# Sequence replacements in a minibinder for arylsulfotransferase

The target is arylsulfotransferase (ASST) from Chitinophaga.

Target sequence: MSQQIVQEHWKNKELLGYDSILLGSGEVIIMSGYSVTDGTEKSYFINAICDTTVESIEKYNDDPWTEIELHPQHIKLENGDTIYCGEGGMGNEGFVALEDKNGNLKWAFFSTQSNPFVGIDLMNDTIRAHSTYERYYDINLLSPENIKISNIR

Starting binder sequence: MSLYDDLYELAEGVVDGELTVAQFLARVQARRGEFDLEELKDLLQEVFEEIKSRAAPAKIRRIKNAQVQLNAAVEANFGGLRSRYFSQ

In silico complex, binder last:
């Protein structure tokens, strides 16, 4: 049931519009971002803080799905999976998603703080997404809750 | 101060980036004898409906994000499940 809901929304180019990782199963990892300033240097972080489900989110939140726009650049993997990136419905939002060979979502990271992602590279199992905030989001392909953010100088 | 009023101030703090989710949970934990999980969830829903009702349209997405974070965190922390995540 939750998997079907996720895949129908993904087919319609919709994701949960929250700081989270949506799994194709309907499981959700809630992500929380913060920054630390040390002198003139500002470092950005995002961490998993708890798990929930699409069912729970829909119970307590009216209309949790938002339209996304895919960036034309994408990466097709040898196993048939595809890595997409793009933007959410608001100008401060971005996403990175992994789609399987059948067009089903495996996972999608959505950020309300990243701005759009306009480029992606893959280095072994690390997806490097380029945000218009001039930041790299380095996302582990197999464990996408492991995200490192760095400034593009 | 009532639990509702306290939750309202704390939730606004999270919305505005003045409190972390971990700080919110700690503050609510200090009052744990005043609620069960379902009461807390109901109160938090009422709090967020009021916050949304007073908010400018441009702020609604930020409020909804905080609501999802706090609903999930409250369920995980006070629902008797051990968190696999540490404070950030």
């Amino acid at each position: 049931m939750s998997q079907q809901i996720v895949q129908e929304h993904w087919k319609n180019k919709e994701l949960l519009g929250y700081d989270s990782i949506l799994l194709g199963s309907g499981e959700v990892i809630i992500m929380s971002g913060y920054s630390v300033t040390d002198g003139t240097e500002k470092s950005y972080f995002i961490n998993a803080i708890c798990d929930t489900t699409v069912e729970s989110i829909e119970k307590y939140n009216d209309d949790p799905w938002t339209e996304i726009e895919l960036h034309p650049q994408h990466i097709k993997l040898e196993n048939g999976d595809t890595i997409y990136c793009g933007e959410g419905g608001m100008g401060n939002e971005g996403f990175v998603a992994l789609e399987d060979k059948n067009g089903n979502l495996k996972w999608a990271f959505f950020s309300t703080q990243s701005n759009p992602f306009v480029g992606i590279d893959l280095m072994n199992d690390t997806i490097r997404a380029h945000s218009t905030y001039e930041r790299y989001y380095d996302i582990n392909l197999l464990s996408p809750e492991n995200i490192k953010i760095s400034n593009i100088r | 101060m009532s639990l509702y009023d306290d939750l309202y101030e704390l939730a606004e703090g999270v919305v505005d980036g003045e409190l972390t989710v971990a700080q919110f949970l700690a503050r609510v934990q200090a009052r744990r004898g005043e609620f069960d999980l379902e009461e807390l969830k109901d109160l938090l829903q009422e709090v967020f409906e009021e916050i949304k009702s007073r908010a400018a349209p441009a702020k609604i997405r930020r409020i909804k994000n905080a609501q999802v974070q706090l609903n999930a965190a409250v369920e995980a922390n006070f629902g008797g499940l051990r968190s696999r995540y540490f404070s950030q």

All structures and binding outcomes here are computed predictions, and none comes from an assay.

## Trial 1

Will the target be bound less tightly after changing binder lysine 41 to methionine?

No, it is predicted to be bound more tightly, and this becomes the working design. In helix 3, Met41 gives up lysine's hydrogen bond to target Tyr60 but still lies against that ring, which may prefer an uncharged neighbor. Binder Glu75 gains a hydrogen bond to target Ser56, while binder Tyr85 loses hold of target Asp51.

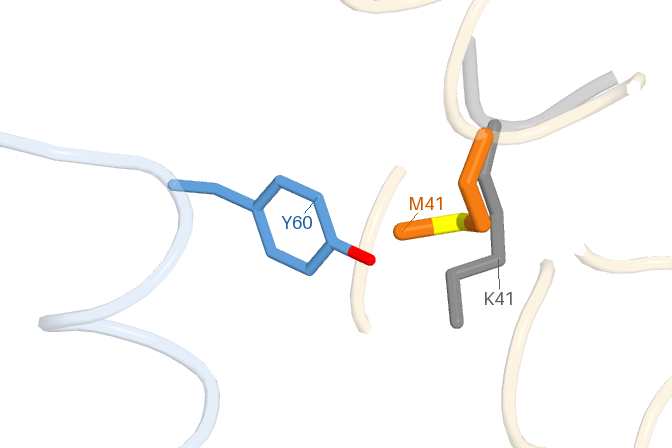
Lysine 41 to methionine beside target Tyr60, with the old side chain gray, the new one orange and the target blue. The close-ups each come from a single predicted structure, whose polar contacts are dashed; a bond that most other predictions lack is treated as absent in the text.

## Trial 2

Should the variant changing binder alanine 76 to valine bind worse than the working design?

Yes, it is predicted to bind worse. Alanine in helix 4 grazes target Cys50, and valine merely grazes target Asp51. Although binder Ser83 gains a hydrogen bond to that aspartate's backbone, the extra bulk at 76 seems to buy little.

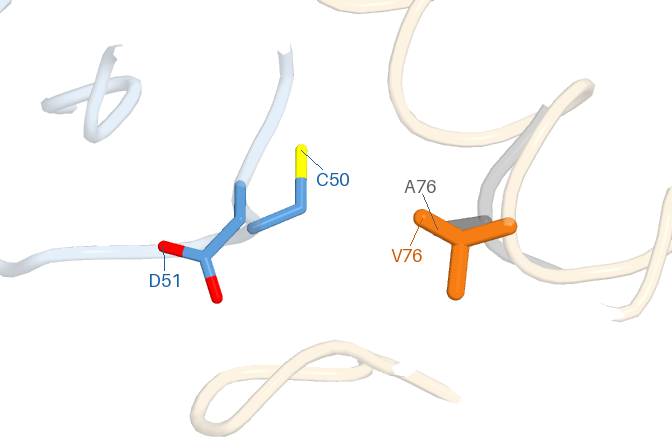
Alanine 76 to valine, with target Cys50 and Asp51.

## Trial 3

What consequence does changing binder glutamine 45 to proline have?

Predicted binding becomes weaker. This helix 3 position loses its faint contact with target Tyr60, though binder Tyr85 regains target Asp51. Proline can distort a helix, but the contacts offer no clear explanation.

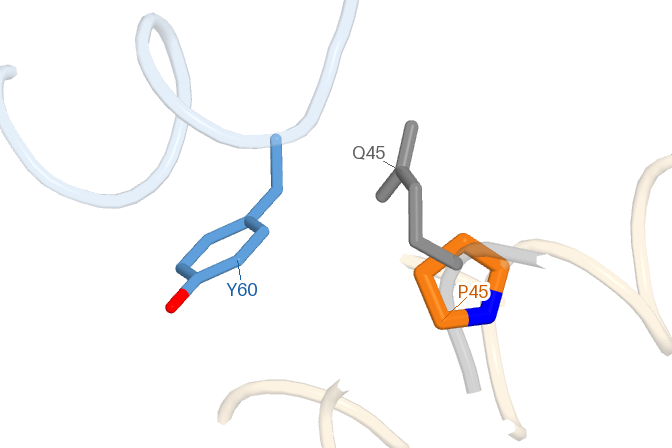
Glutamine 45 to proline, with target Tyr60.

## Trial 4

Will binding loosen after changing binder glutamine 69 to aspartate?

Yes, it is predicted to loosen greatly. From helix 4, glutamine rests against target Ile30 and hydrogen-bonds to the backbone of target Met31. Aspartate loses that bond and hardly reaches the isoleucine, suggesting that glutamine's length and amide both matter.

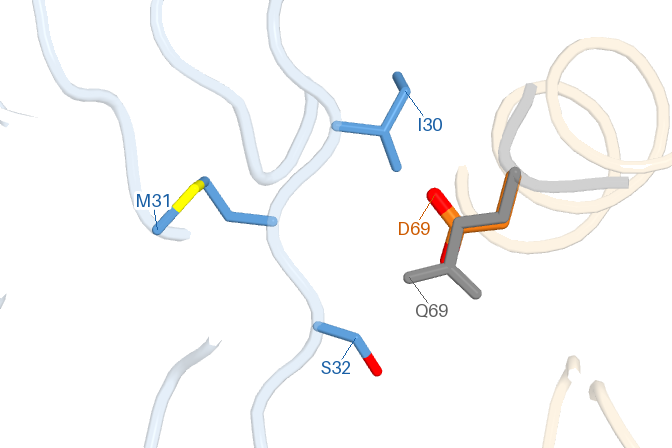
Glutamine 69 to aspartate, with target Ile30, Met31 and Ser32.

## Trial 5

Should changing binder alanine 72 to tryptophan give worse binding than the working design?

Yes, far worse binding is predicted. Alanine in helix 4 nestles against target Ile30 and Thr52, whereas tryptophan lies across target Cys50, Thr52 and Ser56. Despite new contacts elsewhere, binder Met41, Val68 and Glu75 lose target Tyr60, Ile57 and Ser56, respectively. The large ring probably displaces the helix.

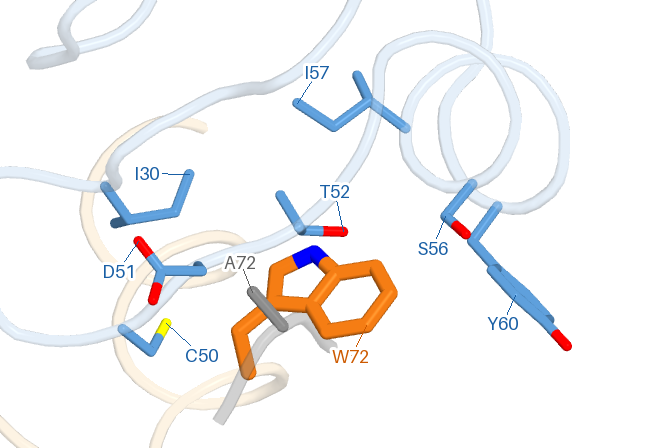
Alanine 72 to tryptophan, with target residues including Ile30, Cys50, Thr52 and Ser56.

## Trial 6

What follows from changing binder glutamine 45 to proline, asparagine 71 to threonine and phenylalanine 86 to leucine?

Predicted binding becomes stronger, and all three replacements enter the working design. Pro45 and helix 4's Thr71 settle against target Tyr60, which their predecessors only brushed. Loop residue Leu86 just reaches target Ala48, and binder Gln67 and Val68 gain hydrogen bonds to target Tyr60 and Asn61, respectively.

Better enclosure of the tyrosine may help, but no single replacement can take the credit. Proline alone lost ground in trial 3, so its effect may depend on its company.

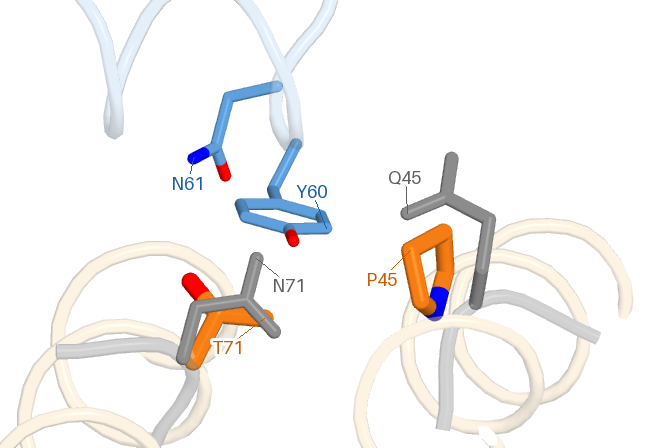
Asparagine 71 to threonine and glutamine 45 to proline, with target Tyr60 and Asn61.

## Trial 7

Will the target be held less tightly after changing binder arginine 61 to lysine, leucine 70 to valine and alanine 72 to serine?

No, the predicted hold is tighter, and these helix 4 replacements join the working design. Lys61 keeps arginine's salt bridge to target Glu93 and contact with target Met90. It trades a hydrogen bond to target Thr66 for one to the backbone of target Gly17, and meets target Tyr18, as binder Lys64 and Asn65 now do.

Ser72 preserves alanine's contacts, and position 70 stays off the interface. The gathering around target Tyr18 may explain the gain, though the replacements are not tested separately.

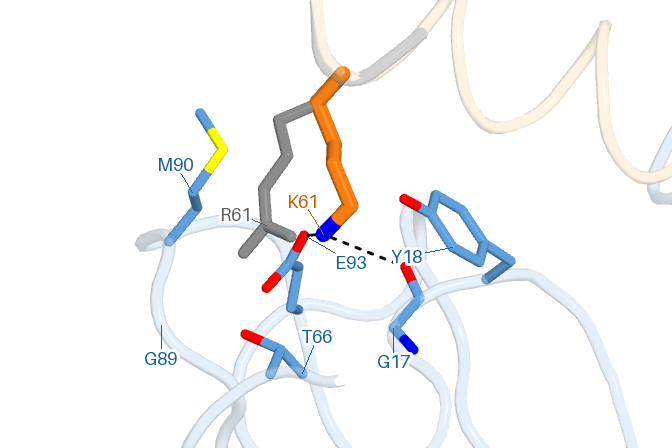
Arginine 61 to lysine, with target Gly17, Tyr18, Thr66, Gly89, Met90 and Glu93.

## Trial 8

Should a variant changing binder asparagine 65 to leucine, valine 68 to tryptophan and glutamine 69 to leucine bind worse?

Yes, it is predicted to bind far worse. In helix 4, Trp68 adds target Leu16, Ile30 and Ile57 to valine's contacts. However, Leu65 forfeits hydrogen bonds to target Asp19, and Leu69 the bond to target Met31. More hydrophobic contact apparently cannot make up for these polar anchors.

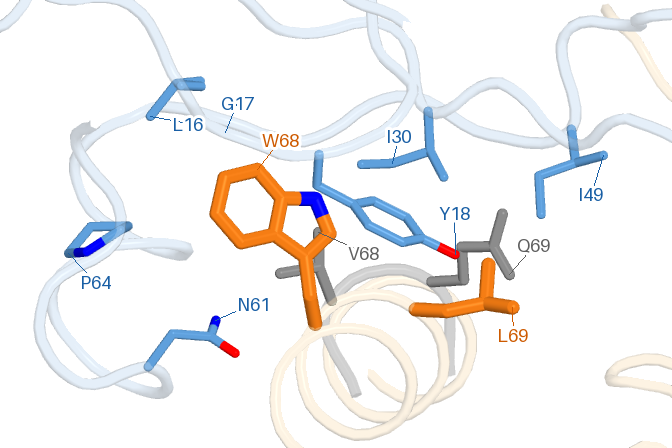
Valine 68 to tryptophan and glutamine 69 to leucine, with target residues including Leu16, Tyr18, Ile30 and Ile49.

## Trial 9

How does binding respond to changing binder lysine 61 to arginine, serine 72 to isoleucine and leucine 86 to arginine?

It is predicted to become far weaker. The binder cannot be placed reliably on the target, so its new contacts are unknown. Earlier designs tolerate Arg61, which casts suspicion on crowding at 72, or on a charge where Leu86 rested against target Ile49.

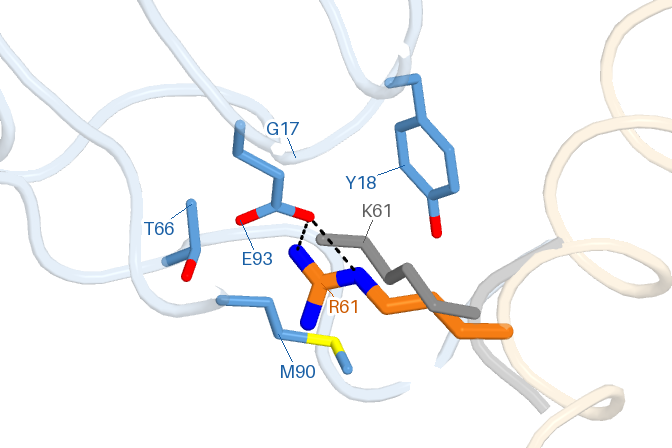
Lysine 61 to arginine, with target Gly17, Tyr18, Thr66, Met90 and Glu93.

## Trial 10

Will binding be less tight after changing binder methionine 41 to phenylalanine, glutamate 49 to lysine and glutamine 69 to tyrosine?

Yes, much less tight in the prediction. Phe41 still meets target Tyr60, and Lys49 in helix 3 removes a negative charge near target Asp62. Tyr69 hydrogen-bonds to target Asp19 but abandons target Met31 and Ile49. Losing glutamine's backbone bond again is a plausible cause, though not isolated here.

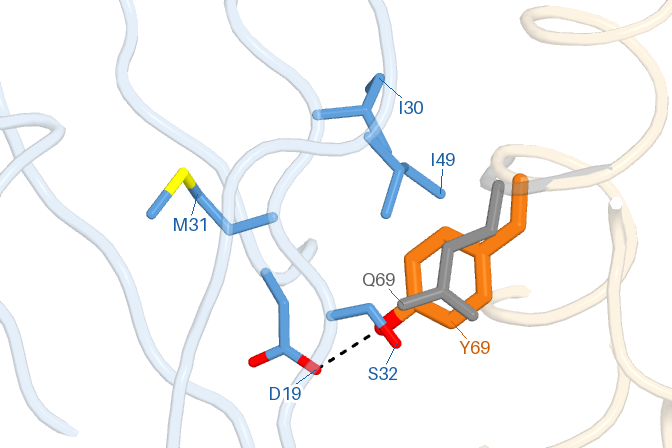
Glutamine 69 to tyrosine, with target Asp19, Ile30, Met31, Ser32 and Ile49.

## Trial 11

Should binding worsen on changing binder glutamine 67 to methionine, tyrosine 85 to arginine and leucine 86 to arginine?

Yes, it is expected to worsen. Met67 in helix 4 loses the hydrogen bond to target Tyr60's backbone. In the binder's loop, Tyr85 lay along target Ala48 through Asp51 and Leu86 against target Ile49, yet neither arginine finds a lasting partner. That strand seems to favor aromatic or nonpolar neighbors at these positions.

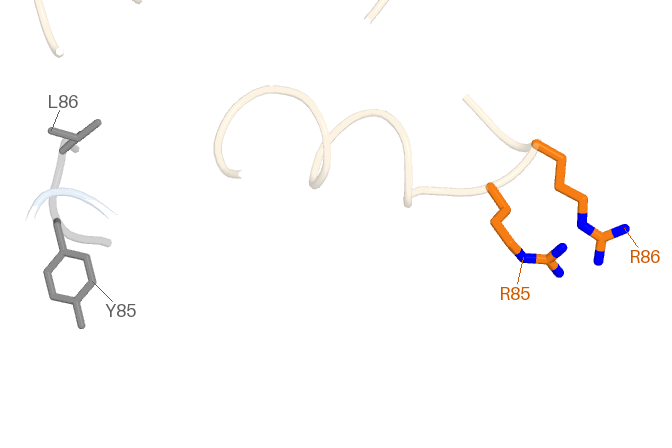
Tyrosine 85 to arginine and leucine 86 to arginine, with the old binder laid onto the new pose and no target residue near enough to draw.

## Trial 12

What is the effect of changing binder glutamine 67 to lysine, threonine 71 to asparagine and leucine 86 to serine?

Computed binding becomes far weaker. Lys67 keeps the bond to target Tyr60's backbone but leaves target Asn61. Binder Asn71 and Met41 both lack steady contact with that tyrosine, and Ser86 lets go of target Ile49. Losses at both patches probably add up.

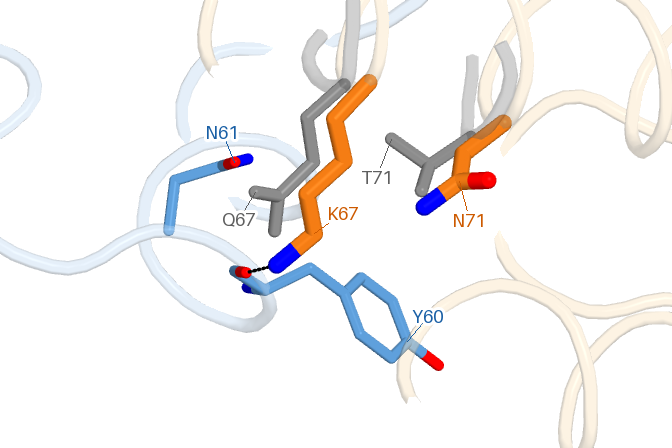
Glutamine 67 to lysine and threonine 71 to asparagine, with target Tyr60 and Asn61.

## Trial 13

Will the target be bound less tightly after changing binder lysine 64 to valine?

Yes, the modelled binding is looser. Either side chain reaches target Tyr18 from helix 4, but with valine, binder Lys61 and Asn65 leave that ring and gain target Thr112. The short, branched residue may alter how the helix sits.

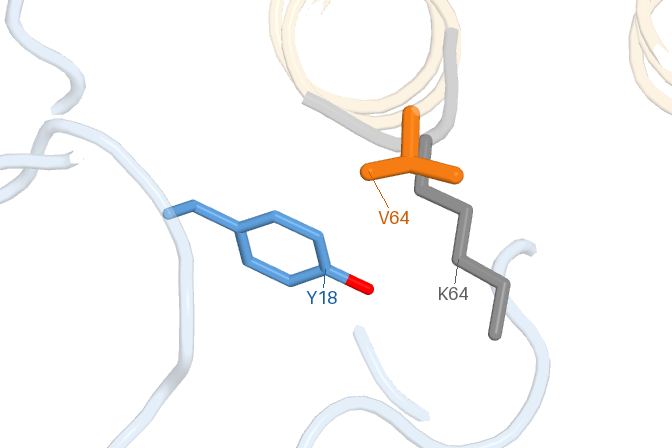
Lysine 64 to valine, with target Tyr18.

## Trial 14

Should the variant changing binder alanine 73 to aspartate bind worse than the working design?

No, it is predicted to bind about the same, and the working design stays. Alanine in helix 4 skims target Cys50, while aspartate skims target Ile49 too, suggesting a peripheral site. Binder Lys61, Lys64 and Asn65 lose target Tyr18 without evident cost, so those contacts alone cannot explain trials 7 and 13.

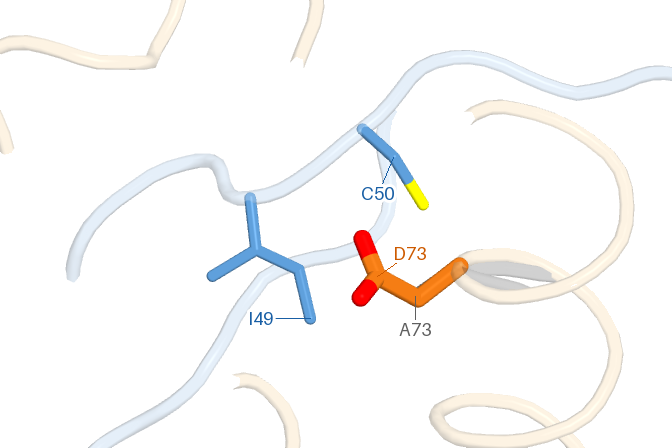
Alanine 73 to aspartate, with target Ile49 and Cys50.

## Trial 15

What comes of changing binder valine 68 to leucine, alanine 76 to glutamine and tyrosine 85 to arginine?

Predicted binding weakens. Leu68 gains target Ile30 and Ile57 but loses target Asn61, while Gln76 hydrogen-bonds to target Asp51's backbone. Arg85 only brushes the strand that tyrosine covered and lacks its hydrogen bond to that aspartate. The losses appear to outweigh the gains.

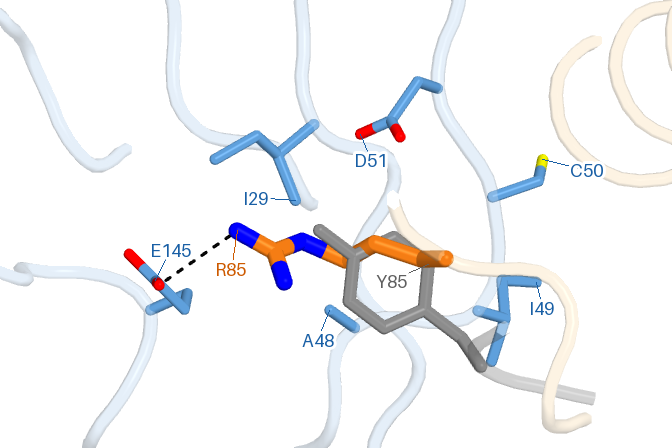
Tyrosine 85 to arginine, with target residues including Ala48, Ile49, Cys50 and Asp51.

## Trial 16

Will binding loosen after changing binder valine 68 to isoleucine, glutamate 75 to glutamine and alanine 76 to histidine?

Yes, it is predicted to loosen greatly. Along helix 4, Ile68 adds target Ile57, and His76 engages target Cys50 and Asp51. However, positions 68 and 75 lose their hydrogen bonds to target Asn61 and Ser56, and binder Thr71 leaves target Tyr60. Larger residues at 68 and 76 may unseat the helix.

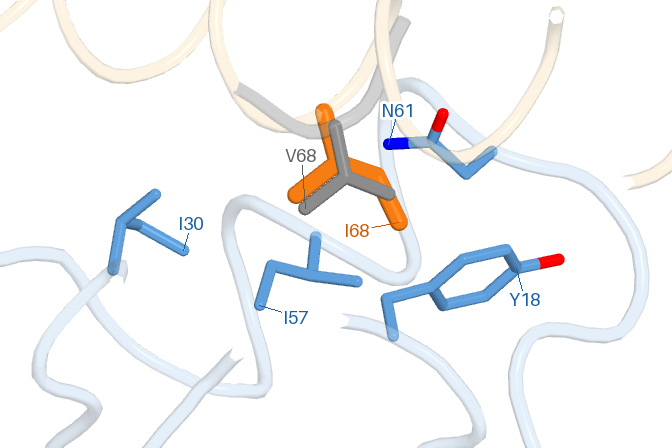
Valine 68 to isoleucine, with target Tyr18, Ile30, Ile57 and Asn61.

## The final design and the target's preferences

The best design comes from trial 7 and carries the replacements of trials 1, 6 and 7. It is predicted to bind far better than the start, with a confidently modelled interface.

Final binder sequence: MSLYDDLYELAEGVVDGELTVAQFLARVQARRGEFDLEELMDLLPEVFEEIKSRAAPAKIKRIKNAQVQVTSAVEANFGGLRSRYLSQ

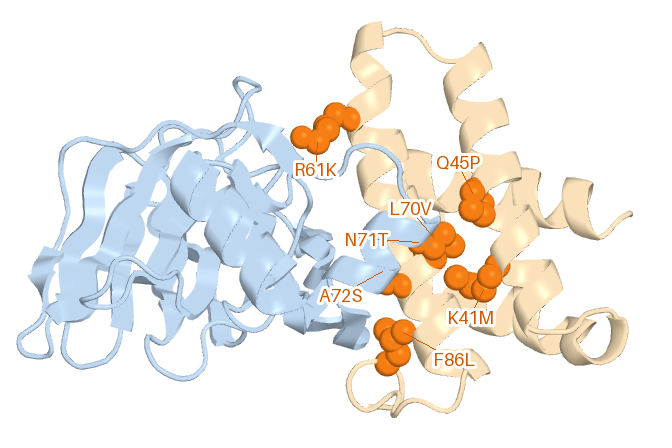
The final complex, with the target pale blue, the binder pale orange and side chains that differ from the start as orange spheres.

The predictions favor an interface built on binder helix 4, with polar anchors: Lys61 at target Glu93 and Gly17, Asn65 at target Asp19, Gln67 at target Tyr60, Glu75 at target Ser56 and especially Gln69 at target Met31. Among them, they favor lysine at 64 and compact side chains elsewhere: valine at 68, serine or alanine at 72 and alanine at 76.

They also favor uncharged binder Met41, Pro45 and Thr71 around target Tyr60. In the binder's loop, aromatic Tyr85 and nonpolar Leu86 cover the strand around target Ile49, while Arg84 pairs with target Asp51.

The predictions disfavor replacing binder Gln69, adding bulk at 68, 72 or 76, and putting arginine at 85 or 86, although several of these preferences rest only on combined replacements.